# Mutating an antibody Fv against a DUF4183 domain-containing protein

The target was a DUF4183 domain-containing protein from Bacillales: MALKIMKLAVFATTNVTANPVVSTFFYENAAQVVGAGTITIPVESFWTDTGANASTLPALTTNNSFFNVFINGIQQMGNLLAYTPGDTGTGQLVVTVPEGSTVEAGVPIVLSVTNYTPAAATDILT

The starting Fv, with its heavy chain (HC) and light chain (LC) each numbered sequentially, was: VH: EVQLVESGGGLVQPGGSLRLSCAASGYTFDGYGTNWVRQAPGKGLEWVGDITPGNDKTNYNQNFKDRFTISRDKSKNTAYLQMNSLRAEDTAVYYCARGFPKGRGGIVISYWGQGTLVTVSS VL: DIQMTQSPSSLSASVGDRVTITCRASESISDDGRNYLNWFQQKPGKAPKLLIYSADRLQSGVPSRFSGSGSGTDFTLTISSLQPEDFATYYCHQSYSTPSAFGQGTKVEIK

Co-folded model of the target and the binder:
């Protein structure tokens, strides 16, 4: 006769949310830059969506973030970009203009920052 | 804390020279422009010139006829105003001010130093 | 070069009054719906302080009783209800082109 073991019945359901937050910043290049050179954009040189001075470049959530930069609608390679999060006086974007390239005055530069705050809620029924 | 501290003001005779310094702290100096603005006693503000971020291009008020030169030393977080061939009408409080590029070509002035008095008198 | 002219040169007002200062540029300082006009406040013995940028945007920490309007060549700073700390000299400033320029100032005094 085999011994039967009493088992505890455990049920779990998990709800997962990604919770993206997208921050978009707009700048118009102030002066022509002929490579090799750089474009340095402090945070308040960006406009927010509402046309106000930006005041903060958000911190990048570890392993749950990315940013993209577009010059005249064309996405830039990450090795040309240096993103420094921070408030006024600290936050900035530096764009490298390689030899052989030119960025004209008035050209739009758009910075899009995406941060995720994933959450999971698990309900256990015993 | 953003701080700009002017120094080097004082009494000088007509025809003399002075160099003003603007020591900056509390912000990424390299990414911002520096403006010089003066105010004669009892008078309004007069823009002297600026040095723009990135390319260090300098721009001047034509009234100074190449007597004034703006420069900066990024390693010391300091901007300079060299004033030569000084005249009595150059007597003023000289301010340095942090600016940032906005739009096509203008620089918005956001933070000011306390000013340093330059007196030109015989 | 763009000249900036303020009106009036001075005014006297009482606490609670609505105050209006105008600024005129010698040529347009607007482009693509953006206005390159700034307003500064200066108290005696102090450095100027930025109040308004882009004609109508309040700088952080500036009370909402301050407002700006205008486009092209004509701009207005309004203080809706004057407070004791608002007695100062006000300057408009164009940041459209080099050389930049300030208006001559408007002194707001206690009546």
């Amino acid at each position: 006769m085999a011994l039967k073991i009493m088992k505890l019945a455990v049920f779990a359901t998990t709800n997962v949310t990604a919770n993206p937050v997208v921050s978009t910043f707009f700048y118009e290049n102030a002066a022509q830059v002929v490579g090799a050179g750089t474009i340095t954009i402090p945070v308040e040189s960006f406009w927010t969506d509402t046309g106000a001075n930006a005041s903060t470049l958000p911190a990048l959530t570890t392993n749950n973030s990315f940013f993209n930069v577009f010059i005249n609608g064309i996405q830039q390679m990450g090795n040309l970009l240096a993103y420094t999060p921070g408030d006024t006086g600290t936050g900035q974007l530096v764009v490298t203009v390689p030899e052989g390239s030119t960025v004209e005055a008035g050209v739009p530069i758009v910075l899009s920052v995406t941060n995720y705050t994933p959450a999971a809620a698990t309900d256990i029924l015993t | 804390e953003v701080q700009l501290v002017e120094s080097g003001g004082g009494l000088v005779q007509p025809g003399g020279s002075l160099r003003l310094s603007c020591a900056a702290s509390g912000y990424t100096f390299d990414g911002y422009g520096t403006n010089w603005v003066r105010q004669a006693p009892g008078k309004g503000l007069e823009w002297v010139g600026d040095i723009t971020p990135g390319n260090d291009k300098t721009n001047y008020n034509q009234n100074f006829k190449d007597r004034f030169t703006i420069s900066r030393d990024k390693s010391k977080n300091t901007a300079y105003l060299q004033m030569n061939s000084l005249r009595a009408e150059d007597t003023a409080v000289y301010y340095c001010a942090r600016g940032f590029p906005k739009g096509r070509g203008g620089i918005v002035i956001s933070y000011w130093g306390q000013g340093t008095l330059v007196t030109v008198s015989s | 070069d763009i000249q900036m002219t303020q009106s009036p040169s001075s005014l006297s007002a009482s606490v609670g009054d609505r105050v209006t200062i105008t600024c005129r540029a010698s040529e347009s300082i607007s482009d693509d719906g953006r206005n390159y006009l700034n307003w500064f406040q200066q108290k005696p013995g102090k450095a100027p302080k930025l109040l308004i940028y882009s004609a109508d945007r309040l700088q952080s920490g500036v009370p909402s009783r301050f407002s700006g309007s205008g486009s092209g060549t004509d701009f207005t700073l309004t203080i809706s209800s004057l407070q004791p700390e608002d007695f100062a000299t006000y300057y408009c400033h164009q940041s459209y082109s080099t050389p930049s320029a300030f208006g001559q100032g408007t002194k707001v005094e206690i009546k």

All structures and binding outcomes described here were computed, and none was measured experimentally.

## 1. HC Y32->D / LC Y53->V

According to the structural model, HC Y32->D / LC Y53->V decreased binding. HC Y32, in CDR-H1, had packed against target P42, E44 and G89, hydrogen bonding to E44 and the G89 backbone. Aspartate only grazed P42. In the LC framework, valine gave up the tyrosine's packing against target N53. The pose shifted, and LC Q59 gained a hydrogen bond to N53 while HC T28 lost its backbone pairing with G89. Either mutation could have been responsible.

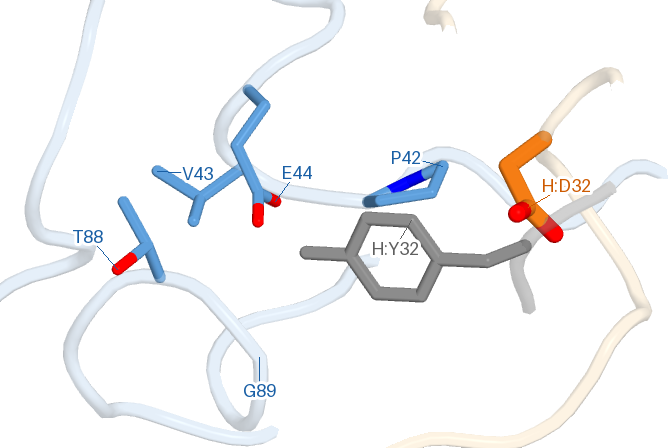
HC Y32->D is shown with the old side chain in gray, the new one in orange, and target residues including P42, E44 and G89 in blue. Here and below, any dashes link polar atoms that lie close in one sampled model; the text counts only contacts that most of the models share.

## 2. LC S100->G

LC S100->G yielded a tighter predicted binder, which became the working design. Neither residue at this CDR-L3 position held a stable contact with the target, so the contacts did not explain the gain.

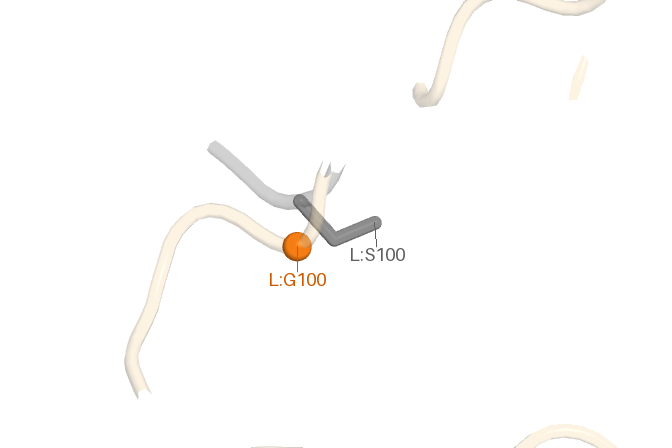
LC S100->G is shown, with no target residue near enough to draw.

## 3. HC F100->Q

The prediction for HC F100->Q placed it far below the working design. The CDR-H3 phenylalanine had rested against target E44, and with glutamine the Fv could not be placed reliably. Although E44 is charged, the position seemed to need a nonpolar packing surface that a flexible amide could not supply.

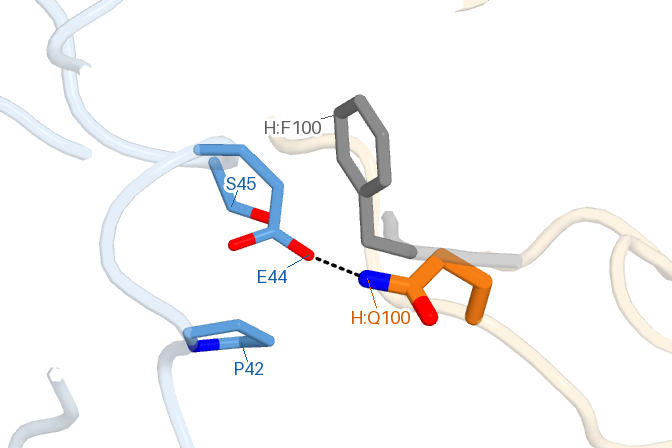
HC F100->Q is shown beside target P42, E44 and S45.

## 4. HC R104->Y / LC R34->V

Relative to the working design, HC R104->Y / LC R34->V was predicted to strongly disfavor complex formation. HC R104, in CDR-H3, had brushed target E28, while LC R34, in CDR-L1, had packed against target W47. No dependable pose remained. Removing two positive charges near the acidic E28 may have been costly, as may shortening the side chain against W47.

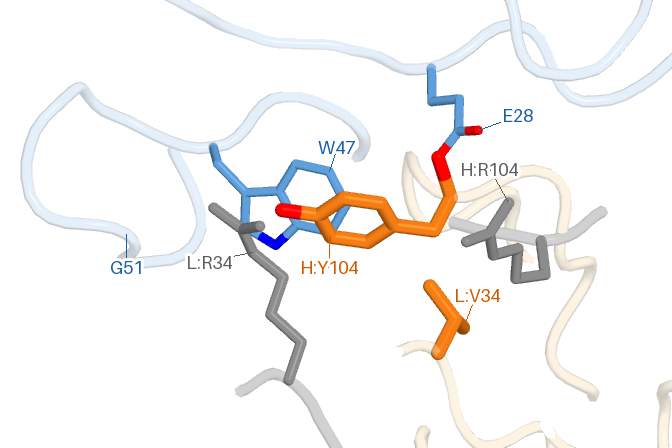
HC R104->Y / LC R34->V is shown with target E28, W47 and G51.

## 5. HC G105->I / LC R34->V

The computed result for HC G105->I / LC R34->V was a large setback. HC G105, in CDR-H3, had only skimmed target A30, and the arginine against target W47 was again removed. The candidate's binding mode was uncertain. A branched residue may have restricted the loop, but its effect could not be separated from that of LC R34->V.

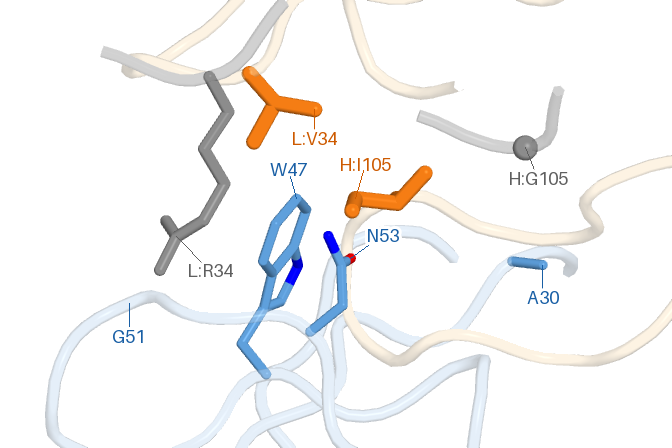
HC G105->I / LC R34->V is overlaid on the earlier design's pose, with target A30, W47, G51 and N53.

## 6. HC Y32->G / LC S54->N

In the structural model, HC Y32->G / LC S54->N greatly decreased binding. Glycine removed the ring and hydroxyl that had engaged target P42, E44 and G89, whereas LC S54, in CDR-L2, had made only marginal contact with target N53. No convincing complex emerged. The tyrosine had more contacts to lose, although this candidate did not isolate its role.

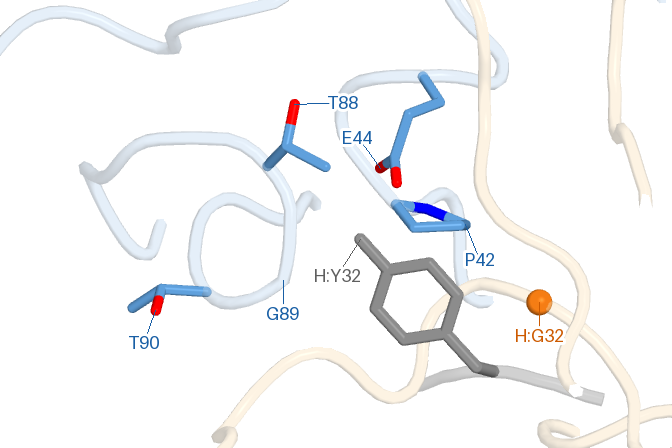
HC Y32->G is overlaid on the earlier design's pose, near target P42, E44 and G89.

## 7. HC G103->D / LC Y36->F

Applied to the working design, HC G103->D / LC Y36->F yielded a much looser predicted binder. HC G103, in CDR-H3, had lightly touched target E28, as LC Y36, in CDR-L1, had target W47. The new pose was too uncertain to interpret. Repulsion between aspartate and E28, reduced loop flexibility and loss of the tyrosine hydroxyl were all possible causes.

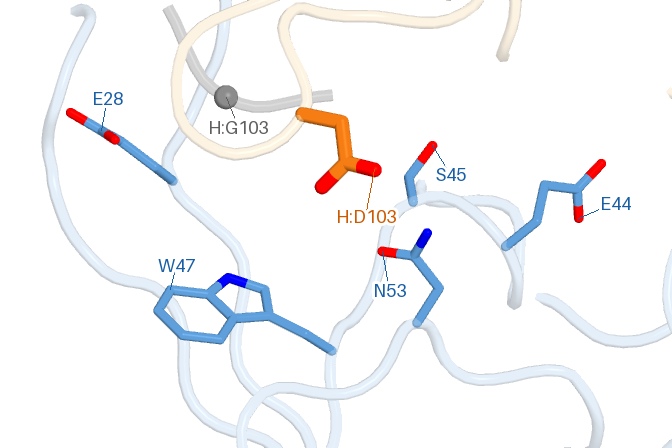
HC G103->D is shown with target E28, E44, S45, W47 and N53.

## 8. HC G103->F

Modelling ranked HC G103->F far below the working design. Phenylalanine packed against target W47, where glycine had merely brushed target E28, so an added contact did not ensure a better interface. Together with the aspartate candidate, this suggested that the loop depended on glycine's small size or backbone freedom.

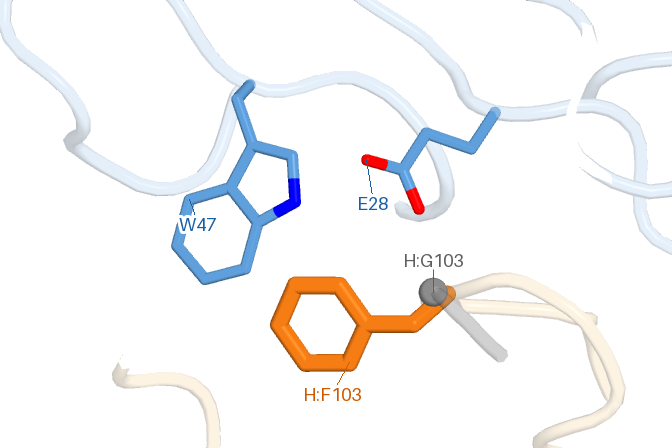
HC G103->F is shown beside target E28 and W47.

## 9. HC G31->A / LC S54->T

Compared with the working design, HC G31->A / LC S54->T seemed in the model to disfavor complex formation. In CDR-H1, alanine kept glycine's glancing contacts with target T40, P42 and Q92. LC T54 packed against target W47 and hydrogen bonded to target N53, which serine had only grazed, and the HC R104 backbone gained a hydrogen bond to target E28. These added contacts left the decline unexplained.

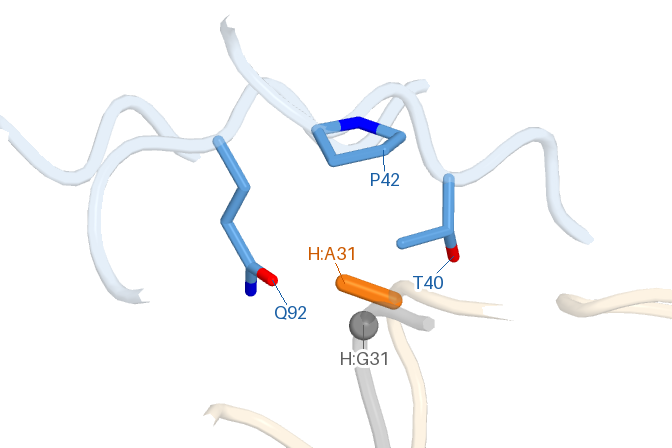
HC G31->A is shown with target T40, P42 and Q92.

## 10. HC K102->G / LC R34->M

For HC K102->G / LC R34->M, the prediction was a severe setback. HC K102, in CDR-H3, had hydrogen bonded to target N53 and the backbone of target E44 and F46, while packing along S45 and W47. Lysine suits such a site because its amine can donate to several oxygens while its aliphatic stem covers nearby surface. Glycine offered neither feature, and the complex was no longer modelled with confidence. Replacing LC R34, which had lain against W47, may also have contributed.

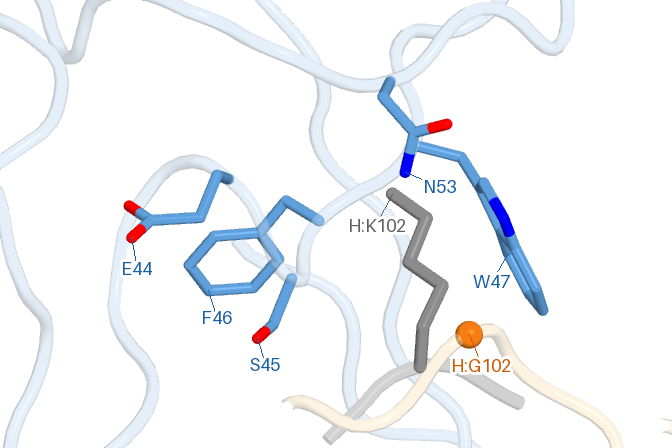
HC K102->G is shown among target E44, S45, F46, W47 and N53.

## 11. HC R98->N / HC F100->L

According to the model, HC R98->N / HC F100->L left binding about the same, and the pair was not retained. In CDR-H3, asparagine lost the arginine's salt bridge to target E44, while leucine kept the packing against E44 and extended it to target S45. HC Y27 and T28 lost their contacts with target G89, but new ones formed between HC T28 and target P42, HC D30 and target T40, and HC N55 and the target Q32 backbone. These may have offset the losses. Unlike glutamine, leucine appeared to be an adequate nonpolar substitute, at least in this pairing.

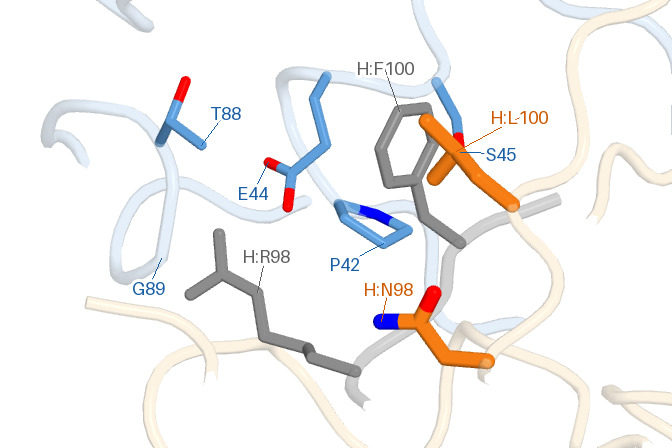
HC R98->N / HC F100->L is shown near target P42, E44, S45 and G89.

## 12. HC Y32->F / HC F100->P

HC Y32->F / HC F100->P gave a binder expected to be far looser than the working design. Phenylalanine lacked the hydroxyl for HC Y32's hydrogen bonds to target E44 and G89. Proline removed the other ring lying against E44 and may have distorted CDR-H3. With no trustworthy pose and both positions changed, the loss could not be apportioned.

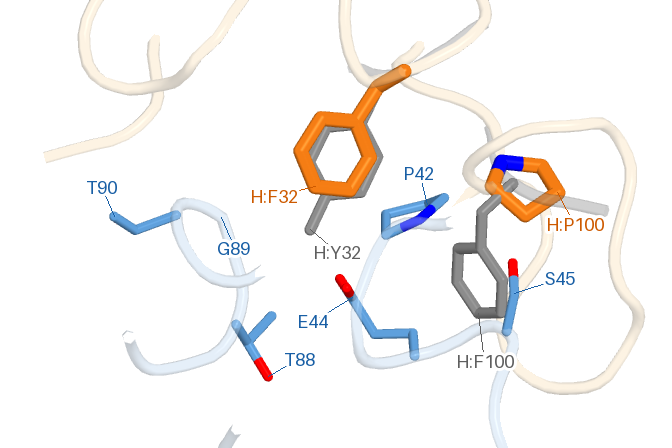
HC Y32->F / HC F100->P is overlaid on the earlier design's pose, beside target P42, E44, S45 and G89.

## 13. HC D30->S / LC Y53->L

The prediction placed HC D30->S / LC Y53->L above the working design, and both mutations were carried forward. In CDR-H1, serine touched target T40 as faintly as aspartate had. Leucine made less contact with target N53 than tyrosine had. The contacts offered no clear reason for the gain, although an aromatic ring was evidently dispensable at LC position 53.

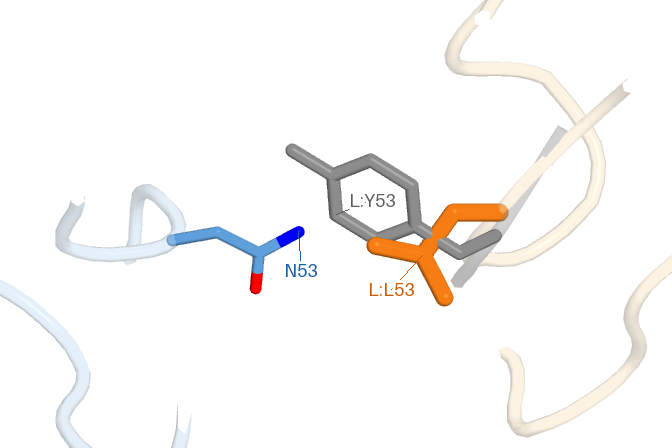
LC Y53->L is shown next to target N53.

## 14. HC G54->D / LC R57->P

HC G54->D / LC R57->P was predicted to favor complex formation, and this candidate became the working design. HC G54, in CDR-H2, had scarcely reached target T38 and T40. Aspartate packed along T38, I39 and T40 and hydrogen bonded to both threonines and the T40 backbone, as suits a carboxylate facing a strand rich in donors. In CDR-L2, proline grazed target N53, whereas arginine had held no persistent contact. LC L53 gained packing and a backbone hydrogen bond to N53, and LC S54 gained packing against target W47. Both mutations may therefore have helped.

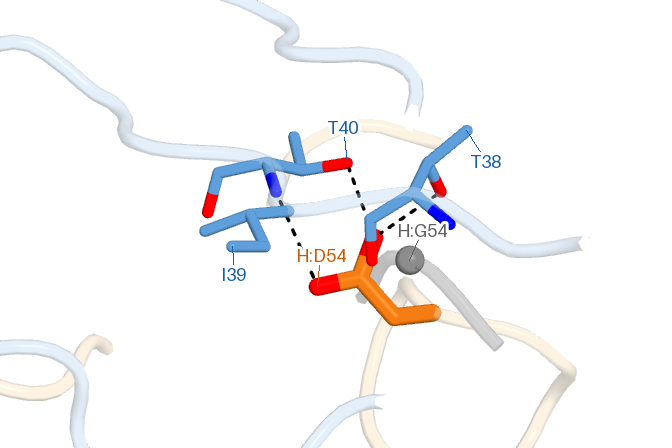
HC G54->D is shown against target T38, I39 and T40.

## 15. HC V108->I

HC V108->I was computed to be an essentially neutral change and was not kept. Neither residue at this CDR-H3 position engaged the target consistently. LC L53 and S54 lost their hydrogen bonds to target N53, and LC S54 its packing against target W47, which suggested that these contacts contributed little.

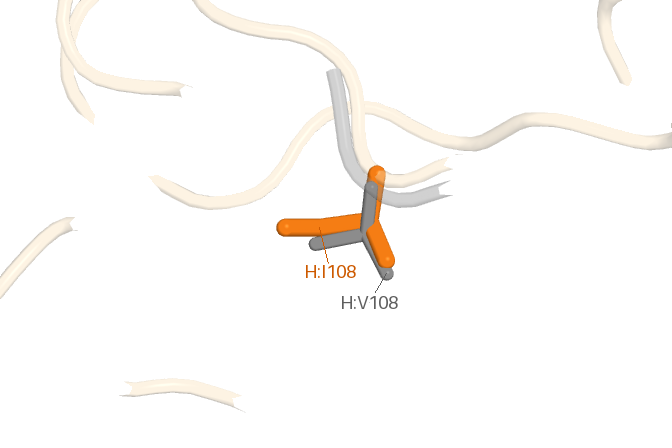
HC V108->I is shown, with no target residue in drawing range.

## 16. HC R104->Q / HC G105->I

The structural model indicated that HC R104->Q / HC G105->I sharply decreased binding. The original residues had made only slight contact with target E28 and A30, respectively, yet the candidate had no well-defined pose. Since LC R34 was intact this time, changing this stretch of CDR-H3 was damaging in itself, perhaps through loop shape or charge.

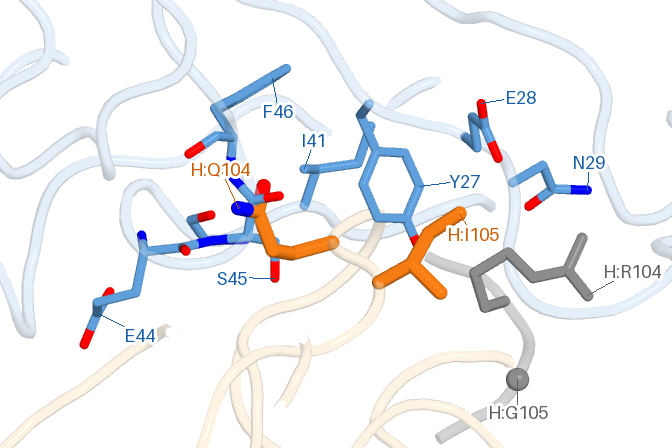
HC R104->Q / HC G105->I is overlaid on the earlier design's pose, with target residues including Y27, E28, E44 and S45.

## 17. HC Y32->W

HC Y32->W yielded a looser predicted binder than the working design. Tryptophan preserved the packing against target P42, E44 and G89, reached target T90 and still hydrogen bonded to E44. However, the hydrogen bond to the G89 backbone disappeared, as did the packing of LC Y36 against target W47. A larger ring apparently could not replace a hydroxyl positioned to bridge two partners.

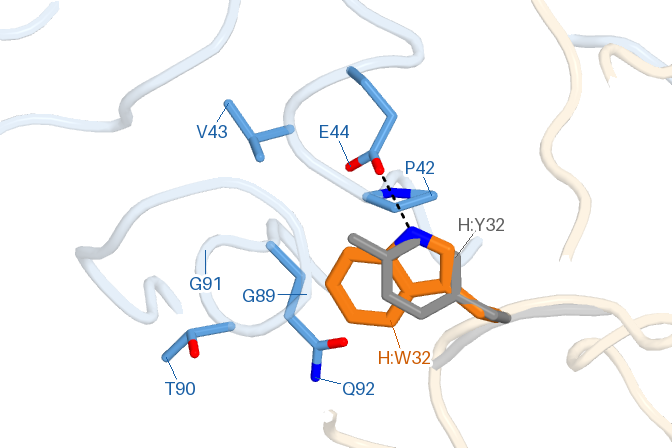
HC Y32->W is shown with target residues including P42, E44, G89 and T90.

## The final design and the target's preferences

The best design was candidate 14, which combined LC S100->G, HC D30->S / LC Y53->L and HC G54->D / LC R57->P. It had a confidently modelled interface and was predicted to bind far better than the starting Fv.

Its sequence was: VH: EVQLVESGGGLVQPGGSLRLSCAASGYTFSGYGTNWVRQAPGKGLEWVGDITPDNDKTNYNQNFKDRFTISRDKSKNTAYLQMNSLRAEDTAVYYCARGFPKGRGGIVISYWGQGTLVTVSS VL: DIQMTQSPSSLSASVGDRVTITCRASESISDDGRNYLNWFQQKPGKAPKLLILSADPLQSGVPSRFSGSGSGTDFTLTISSLQPEDFATYYCHQSYSTPGAFGQGTKVEIK

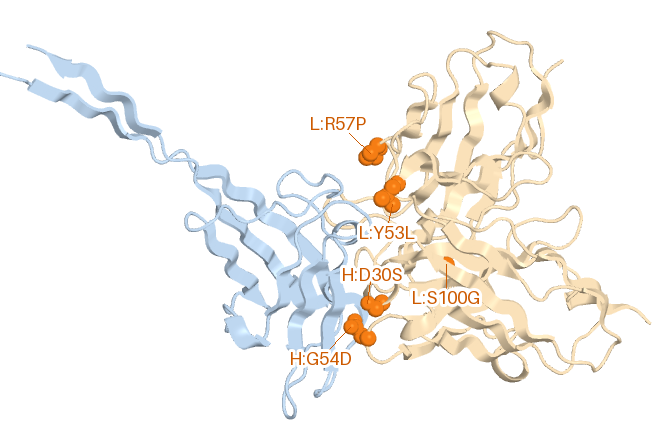
The final complex is shown with the target in pale blue, the binder in pale orange, and side chains that differ from the start as orange spheres.

The predictions favored an interface carried mainly by the heavy chain. Tyrosine was preferred at HC 32, bridging target E44 and G89, and a sizeable nonpolar residue at HC 100, against E44. On the evidence of paired mutations, they also favored lysine at HC 102 for the target's E44 to W47 segment, aspartate at HC 54 for target T38 and T40, and arginine at LC 34 against W47. Glycine at LC 100 helped without a stable contact, while serine at HC 30, leucine at LC 53 and proline at LC 57 each belonged to a favorable pair. The HC R98 salt bridge was dispensable in the one pairing tested.

The predictions argued against replacing HC Y32, placing glutamine at HC 100 or adding bulk at HC G103. They also disfavored every pair that altered HC K102, R104 or G105, or LC R34. Overall, they favored leaving the basic, glycine-rich stretch of CDR-H3 intact, even where it made little contact with the target.